The target was 50S ribosomal protein L18 from Candidatus Nitrosopelagicus, a component of the large ribosomal subunit. Its site spanned helices and the neighbouring strands and loops, and the binder was an antibody Fv. No binding was measured; all structures and outcomes were computed predictions.

Target sequence: MVTQAKVNTLKILKKASKENDAPIWAKVADFVQKSRSNQKIVNLTRINQTTEDGNAVVITGKILGTGNISHKVSVSSFSISNAAAKKIIESGGEVLKFSEMIEKFPTGKGVKIIG

Starting design: VH: QVQLVQSGAEVKKPGASVKVSCKASGYTFTNYIIHWVRQAPGQGLEWVGWIIADDGITFYAQKFRGRVTMTRDTSISTAYMELSRLRSDDTAVYYCARRLNVPGIISNAFDPWGRGTLVTVSS VL: QAVLTQPPSVSGAPGQRVTISCTGSSSNNFARSGVHWYQQLPGTAPKLLIYENNERPSGVPDRFSGSKSGTSASLAITGLQAEDEADYYCQSHQLSSGVYVFGGGTQLTVL

The two are predicted to dock like this:
Amino acid sequence: MVTQAKVNTLKILKKASKENDAPIWAKVADFVQKSRSNQKIVNLTRINQTTEDGNAVVITGKILGTGNISHKVSVSSFSISNAAAKKIIESGGEVLKFSEMIEKFPTGKGVKIIG
Amino acid sequence: QVQLVQSGAEVKKPGASVKVSCKASGYTFTNYIIHWVRQAPGQGLEWVGWIIADDGITFYAQKFRGRVTMTRDTSISTAYMELSRLRSDDTAVYYCARRLNVPGIISNAFDPWGRGTLVTVSS
Amino acid sequence: QAVLTQPPSVSGAPGQRVTISCTGSSSNNFARSGVHWYQQLPGTAPKLLIYENNERPSGVPDRFSGSKSGTSASLAITGLQAEDEADYYCQSHQLSSGVYVFGGGTQLTVL
């Protein structure tokens, strides 16, 4: 099932890819179009292991609060547990909507896709 | 323009509570953390805690745990800090501040700041 | 115990260069965290001068600069002017505890 939120997210991502000459946002849109059964569930241990201080991370799925993170990251996902959000912020990071992530990193420099 | 507008000065007696407000404008309130920082007369800056405007998750400096409560009302883009069981040494200017947002950089600096709310606790 | 130590006061004549130090109580605090600087003019809210050790917000003159080395950070002010007379605070975020820490402040006097 395709929700209006998913449709709006795809529109934003495709527009950003074109406007910023940033293919990464088109790649994110491709992941977002995948069926619900392909949604990723990612914990903080995985994010910590795959990122460096100041990186941005896009997850097309849910972030869970299992594990710890030891540096600043900006994260965007479809959903995030309260525990994960608190730990990311306590470690100096940010929790951003996809539109905010695009505004902050329009060319996609430093942005990783996890999943 | 991004602004944080705080409520007016308060005079309280020891043992009372005070609730300071911080109204945000010029940005999407729910996208940011609001910090609270206080400054006693002639003294330095002291961090009190933060609130995630979106979901209301809070984190307080240990010194204030049990006496401070931070809340928000997203319908009016306003954050609140309530301090209970006031003492004379709680006399201070209480600032709200937003986490800095700049392109490409994740920072824990504070910008902008509210103008502050003087809370005077006297018998 | 996160403590940021600043000298209580510094002074300089107009046109001179002054520096204000900010020293962490733990080297890991500065090795992993950005240091930020605020100017507070009398009777006003703090104003961000420098973030992430050496970045200057729009509108801050380039005679203000910051640096960080090991356990110490420094704010430098060149071409000192009378309006620079203010209190200056450093600030960091302590990664291990999640708390925010300010230095004790430095009163700058322009002679």
């Amino acid at each position: 099932m395709v929700t209006q939120a998913k449709v709006n997210t795809l529109k934003i991502l495709k527009k950003a890819s074109k406007e910023n000459d940033a293919p990464i946002w088109a790649k994110v849109a491709d992941f977002v179009q995948k069926s619900r059964s392909n949604q990723k569930i990612v914990n903080l241990t995985r994010i910590n292991q795959t990122t460096e201080d100041g990186n941005a991370v896009v997850i097309t799925g849910k972030i869970l609060g299992t594990g710890n993170i030891s540096h600043k990251v900006s994260v965007s996902s479809f959903s995030i547990s309260n525990a994960a959000a608190k730990k990311i912020i306590e470690s100096g990071g940010e929790v951003l909507k996809f539109s905010e992530m695009i505004e902050k990193f329009p060319t996609g420099k430093g942005v990783k896709i996890i999943g | 323009q991004v602004q944080l507008v705080q409520s007016g000065a308060e005079v309280k007696k020891p043992g009372a509570s005070v609730k300071v407000s911080c109204k945000a404008s010029g940005y999407t309130f729910t996208n940011y953390i609001i910090h609270w920082v206080r400054q006693a007369p002639g003294q330095g800056l002291e961090w009190v805690g933060w609130i995630i405007a979106d979901d209301g998750i809070t984190f307080y400096a240990q010194k204030f745990r049990g006496r401070v409560t931070m809340t928000r009302d997203t319908s009016i883009s306003t954050a609140y800090m309530e301090l209970s069981r006031l003492r004379s040494d709680d006399t201070a200017v209480y600032y709200c501040a937003r986490r800095l947002n700049v392109p490409g950089i994740i920072s824990n600096a504070f910008d902008p700041w509210g103008r502050g709310t003087l809370v005077t606790v006297s018998s | 115990q996160a403590v940021l130590t600043q000298p209580p006061s510094v002074s300089g004549a107009p046109g001179q260069r002054v520096t204000i130090s900010c020293t962490g109580s733990s080297s890991n605090n500065f090795a992993r965290s950005g240091v930020h600087w605020y100017q507070q003019l009398p009777g006003t809210a703090p104003k961000l001068l420098i973030y992430e050790n050496n970045e200057r917000p729009s509108g801050v003159p380039d005679r203000f600069s910051g640096s960080k080395s090991g356990t110490s950070a420094s704010l430098a002010i060149t071409g000192l002017q009378a309006e620079d007379e203010a209190d200056y605070y450093c600030q960091s975020h302590q990664l291990s505890s999640g708390v925010y820490v300010f230095g004790g402040g430095t009163q700058l006097t322009v002679l």

Numbering is sequential along each chain and follows no antibody scheme. Binder residues are marked VH or VL, and unmarked residues belong to the target.

In round 1, introducing VH N31D decreased the predicted affinity. VH Asn31, in CDR-H1, had hydrogen-bonded to Glu100. The aspartate gained a salt bridge with Lys97 but placed a negative charge beside Glu100, and that repulsion probably outweighed the gain. The edit was dropped.

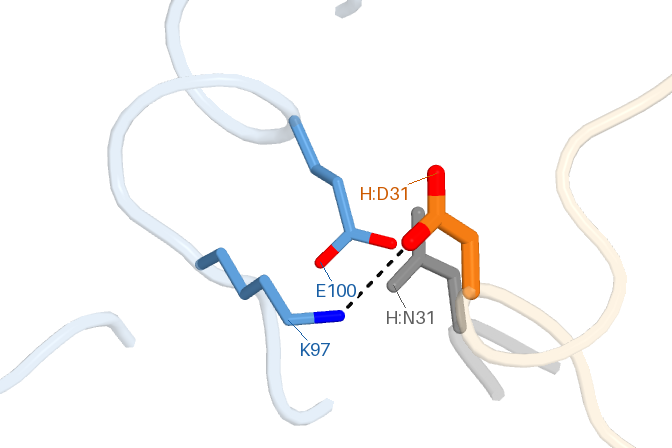
VH N31D near Lys97 and Glu100, with the old side chain gray, the new one orange and target residues blue. These views use one predicted model apiece and draw its polar contacts as dashes; the text follows the consensus of the predictions, so the two can differ.

In round 2, the variant with VH I57V and VL L95G was predicted to bind about as well as the running best, and was not kept. The shorter valine in CDR-H2 still lay against Lys86 but no longer against Asn82, and the glycine in CDR-L3 gave up packing with Ser70 and Ser91. New contacts from VH Trp50 to Glu90 and VH Ile52 to Ile89 may have compensated.

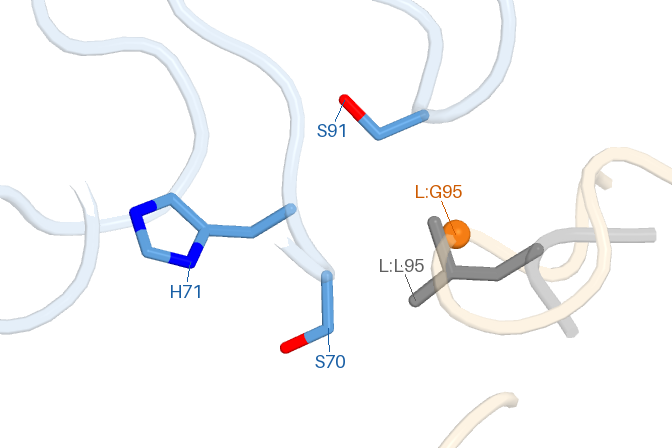
VL L95G beside Ser70, His71 and Ser91.

Round 3 combined VH I52L, F59R and G104F, which greatly worsened modelled binding and were discarded. In CDR-H2, VH Ile52 had grazed Ile89 and VH Phe59 had rested on Glu90, while VH Gly104 in CDR-H3 had made a backbone-to-backbone hydrogen bond with Lys104. The variant could not be placed reliably on the target, leaving the cause unresolved.

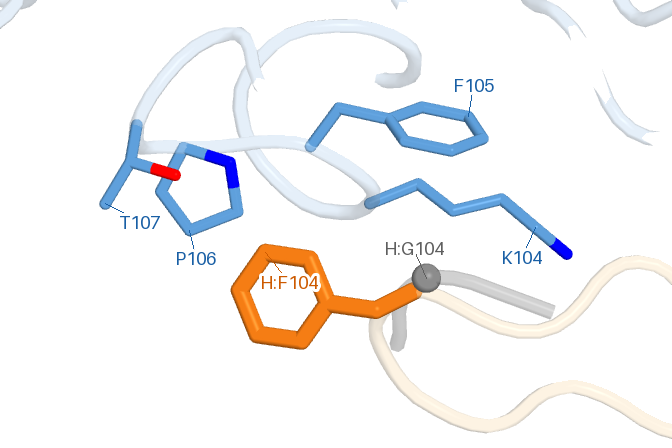
VH G104F overlaid on the earlier design's pose, with Lys104, Phe105, Pro106 and Thr107.

Round 4 assessed VH R99G with VL H93F; the predicted effect was strongly detrimental, and neither was retained. VH Arg99 in CDR-H3 had hydrogen-bonded to the backbone of Gly92 and Gly93, and VL His93 in CDR-L3 to that of Glu90. Neither replacement had a side chain capable of such bonds, which may explain why no dependable binding mode emerged.

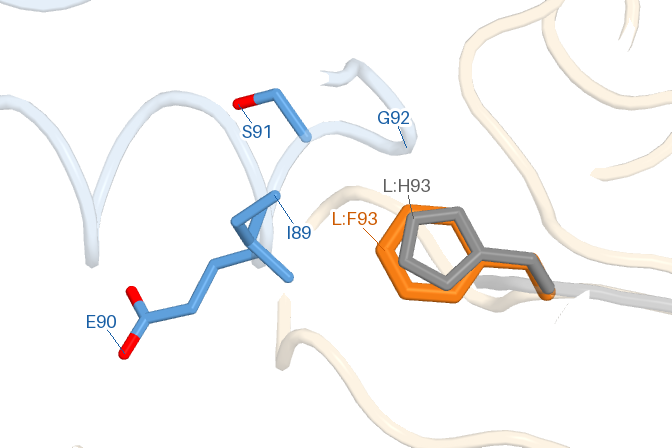
VL H93F overlaid on the earlier design's pose, with Ile89, Glu90, Ser91 and Gly92.

After VH T30Y, VH F59N and VL E52Q in round 5, the binder showed a loss in predicted affinity, so the running best stood. VH position 30 stayed at the fringe of Lys97. The asparagine largely lost the ring's contact with Glu90, and the neutral glutamine in CDR-L2 gave up a salt bridge with Lys72. Either loss could have contributed.

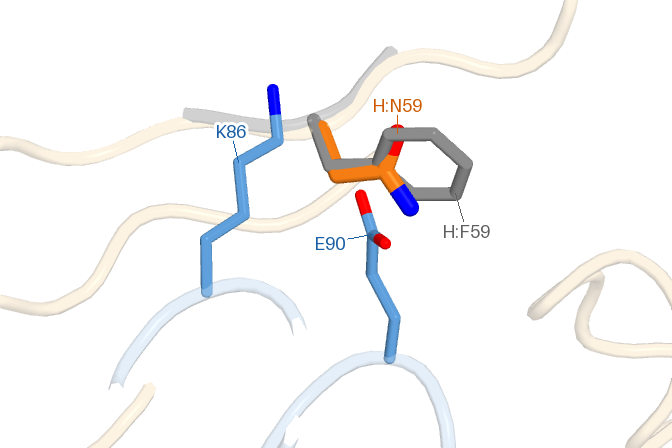
VH F59N beside Lys86 and Glu90.

Introducing VH N31V and G104E in round 6 lowered the computed affinity, and the pair was dropped. The valine still touched Glu100 but could not hydrogen-bond to it. The glutamate kept the backbone bond with Lys104 and added contact with Phe105, so glycine was not essential to the pose. Elsewhere, VH Asn108 lost its bond to the Gly92 backbone and VH Ile106 its bond to Lys72, suggesting that weaker polar pairing played a part.

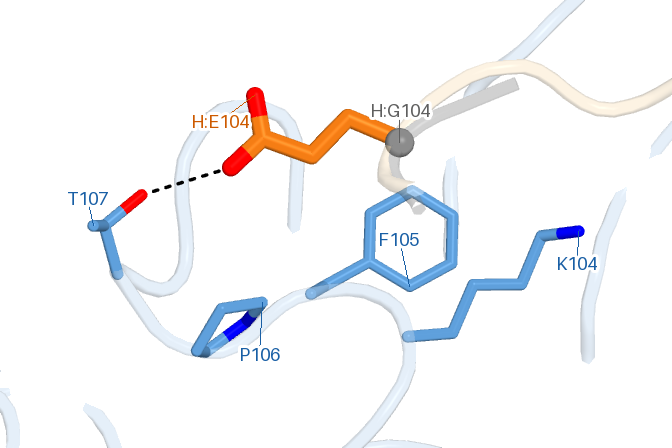
VH G104E beside Lys104, Phe105, Pro106 and Thr107.

In round 7, the variant with VH R99L and VL R32V was predicted to bind far less well than the running best, and was set aside. The arginines had hydrogen-bonded to the target backbone, VH Arg99 at Gly92 and Gly93, and VL Arg32 in CDR-L1 at Ser70. Aliphatic side chains cannot donate such bonds, a plausible cause, although the modelled complex was too uncertain to inspect.

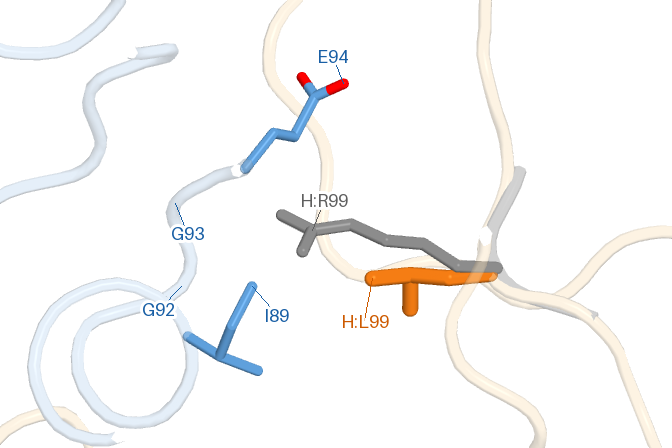
VH R99L overlaid on the earlier design's pose, with Ile89, Gly92, Gly93 and Glu94.

Round 8 brought VH R99T, VH N108S and VL H93N, which sharply worsened predicted binding and were not carried forward. The original residues had together gripped the backbone from Glu90 to Gly93, with VH Asn108 of CDR-H3 at Gly92. The replacements were polar but shorter, and no clear pose resulted, suggesting that reach mattered as well as polarity.

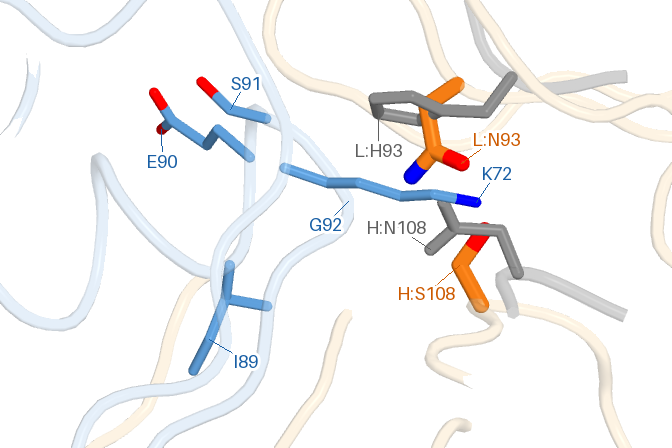
VL H93N and VH N108S with Lys72 and the stretch from Ile89 to Gly92.

Round 9 assessed VH N101P, I105N and N108D, all in CDR-H3; the computed effect was highly detrimental, and they were rejected. The VH Asn101 side chain and VH Ile105 backbone had hydrogen-bonded to Lys104. Proline may have distorted the loop, and aspartate, unlike asparagine, could not donate a side-chain bond to Gly92. Without a trustworthy pose, these remained conjectures.

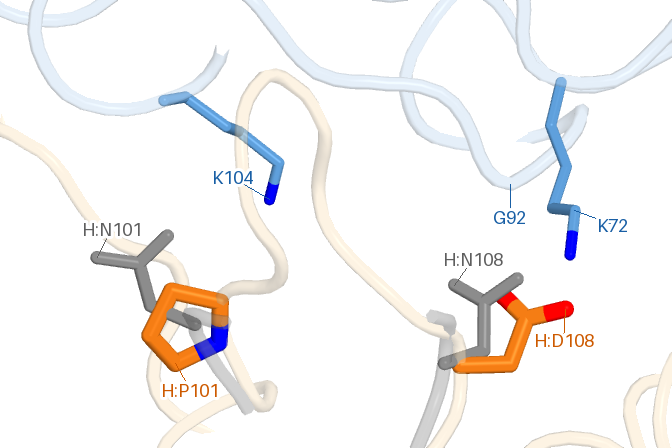
VH N108D and N101P overlaid on the earlier design's pose, with Lys72, Gly92 and Lys104.

After VH G104A, VH I106M and VL H93A in round 10, the binder showed a large loss in predicted affinity, and the starting design remained the running best. VH Ile106 had nestled among Gly54, Lys72, Val73, Ser74 and Glu94, where flexible methionine might have fitted less well. Alanine also removed the VL His93 ring that had engaged Glu90 and Ser91. The variant's placement was uncertain, and no single edit could be blamed.

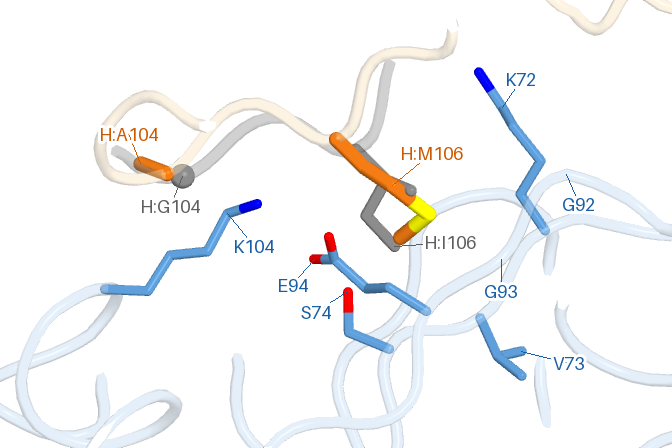
VH I106M and G104A with target residues including Lys72, Val73, Ser74, Glu94 and Lys104.

Introducing VH D54E and VL L95T in round 11 increased the predicted affinity, giving a new running best. VH Asp54 in CDR-H2 had made no consistent contact, whereas the longer glutamate just reached Lys97, possibly adding electrostatic attraction. The threonine kept packing with Ser91 but not Ser70. VH Trp50 gained contact with Glu90 and the VH Thr58 backbone bonded to Lys86, while VH Ile106 lost its bond to Lys72. The contributions of the edits could not be separated.

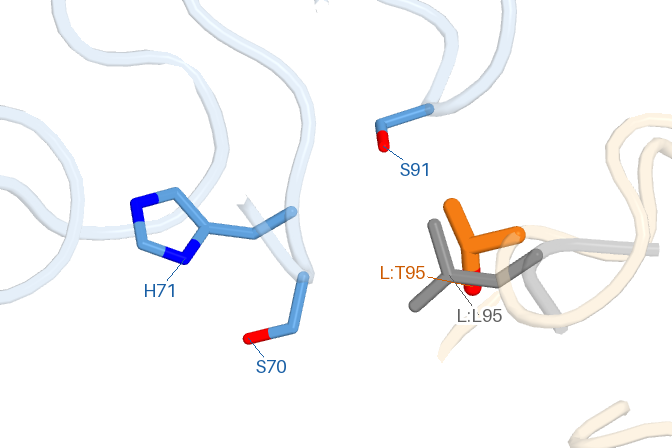
VL L95T beside Ser70, His71 and Ser91.

In round 12, the VH I52F variant was predicted to bind more tightly than the running best, and replaced it. Isoleucine had only brushed Ile89, whereas phenylalanine packed against Ile89 and Val95. The larger ring probably covered this hydrophobic patch more fully. The backbone bond from VH Ile106 to Lys72 also returned.

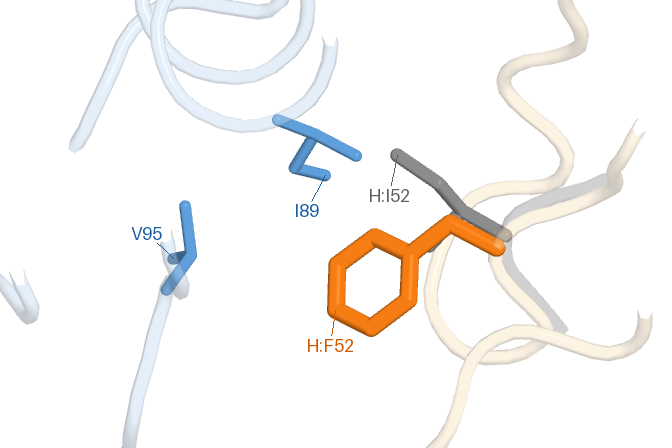
VH I52F beside Ile89 and Val95.

Round 13 combined VH D55L, VH R99K and VL G34P, which improved modelled binding and were all carried forward. The lysine traded arginine's bonds to the Gly92 and Gly93 backbone for packing and a salt bridge with Glu94. The leucine removed a charge from CDR-H2 but only skimmed Ile80, Asn82 and Ala85, while nearby VH Ile57 gained contact with Ala85. The proline in CDR-L1 came just within reach of Lys72. The new charge pair was a plausible contributor, but was not tested alone.

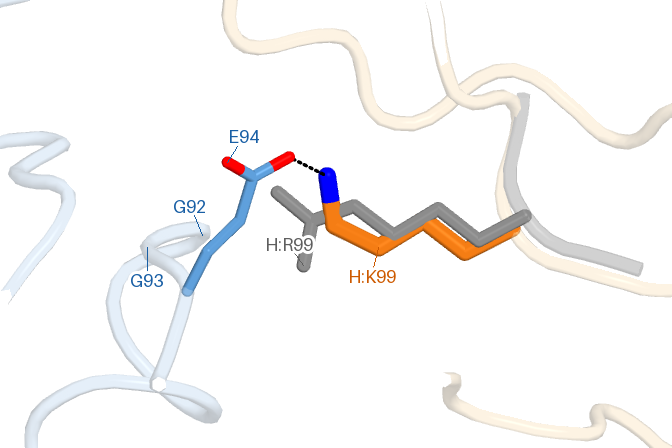
VH R99K beside Gly92, Gly93 and Glu94.

Round 14 assessed VL T95G; the predicted effect was negligible, and threonine stayed. It had by then packed against Ser70 as well as Ser91, whereas glycine made only glancing contact with Glu90 and Ser91. As in round 2, side-chain packing here appeared to contribute little.

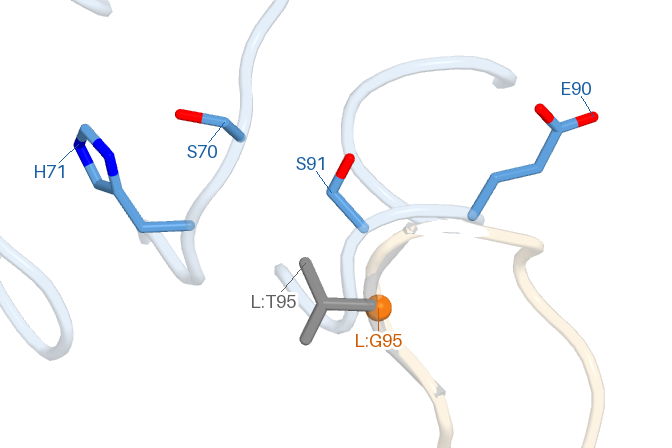
VL T95G beside Ser70, His71, Glu90 and Ser91.

After VH N101Y in round 15, predicted affinity was roughly level with the running best, which was retained. Tyrosine lay against Lys104 instead of hydrogen-bonding to it, and VL Glu52 lost its salt bridge with Lys72. Aromatic packing along the lysine may have offset these losses.

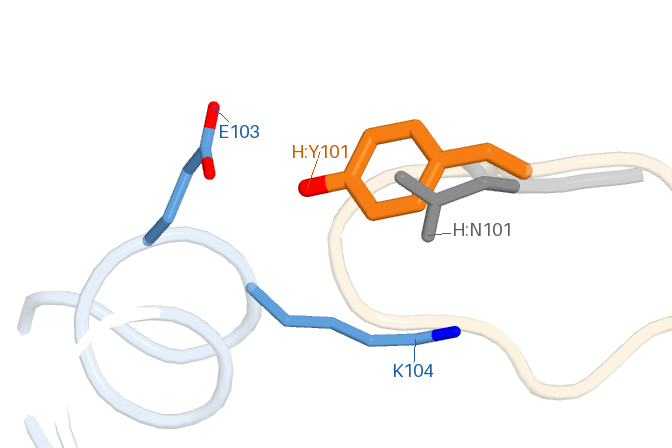
VH N101Y beside Glu103 and Lys104.

Introducing VH N31H, K99Y and N101L in round 16 left the predicted affinity about the same, and they were not adopted. Histidine preserved the hydrogen bond to Glu100 and added contact with Lys97. Tyrosine replaced the salt bridge to Glu94 with a hydrogen bond, and leucine left Lys104 for Glu94 and Leu96. VH Asn108 gained a bond to Lys72 as VH Ile106 lost its own. These exchanges apparently balanced out.

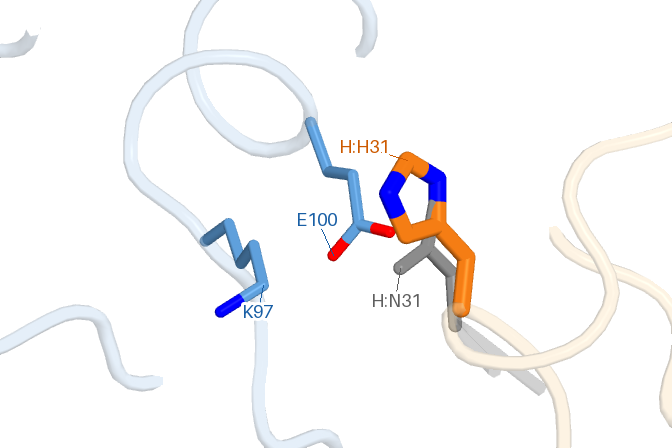
VH N31H beside Lys97 and Glu100.

The best design overall came from round 13. It carried VH I52F, D54E, D55L and R99K with VL G34P and L95T, and was predicted to bind far better than the start. Its interface was modelled with confidence and included a salt bridge between VH Glu54 and Lys97.

Final design: VH: QVQLVQSGAEVKKPGASVKVSCKASGYTFTNYIIHWVRQAPGQGLEWVGWIFAELGITFYAQKFRGRVTMTRDTSISTAYMELSRLRSDDTAVYYCARKLNVPGIISNAFDPWGRGTLVTVSS VL: QAVLTQPPSVSGAPGQRVTISCTGSSSNNFARSPVHWYQQLPGTAPKLLIYENNERPSGVPDRFSGSKSGTSASLAITGLQAEDEADYYCQSHQTSSGVYVFGGGTQLTVL

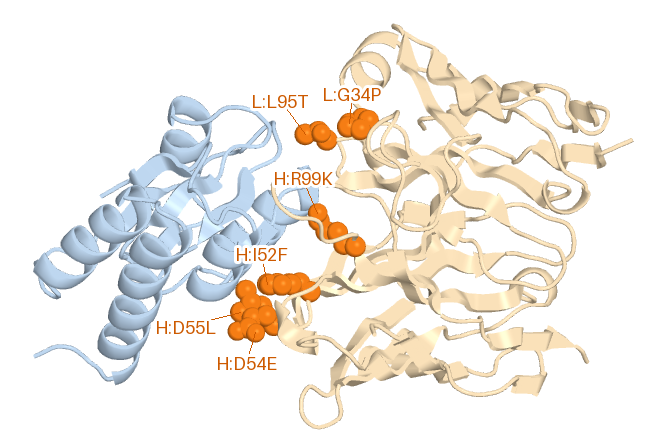
The whole final complex, with the target pale blue, the binder pale orange and side chains that differ from the start as orange spheres.

The predictions favoured hydrophobic cover over Ile89 and Val95, with VH Ile33 and VH Trp50 alongside phenylalanine at VH 52, the only edit shown to help on its own. They also favoured a long side chain able to donate hydrogen bonds at VH 99, with lysine facing Glu94 in the best design, and a neutral hydrogen-bonding residue at VH 31 opposite Glu100. Every improved design kept branched VH Ile106 against the strand at Val73 and Ser74, aromatic VH Phe59 on Glu90, and polar VH Asn108 and VL His93 on the backbone of Gly92 and Glu90. VL 95 and VH 101 accepted varied side chains.

The predictions argued directly against a negative charge at VH 31. They also disfavoured short or aliphatic residues at VH 99, proline at VH 101, and replacement of VL His93, VH Gly104, VH Ile106 or VH Asn108, although these warnings rested on combined edits.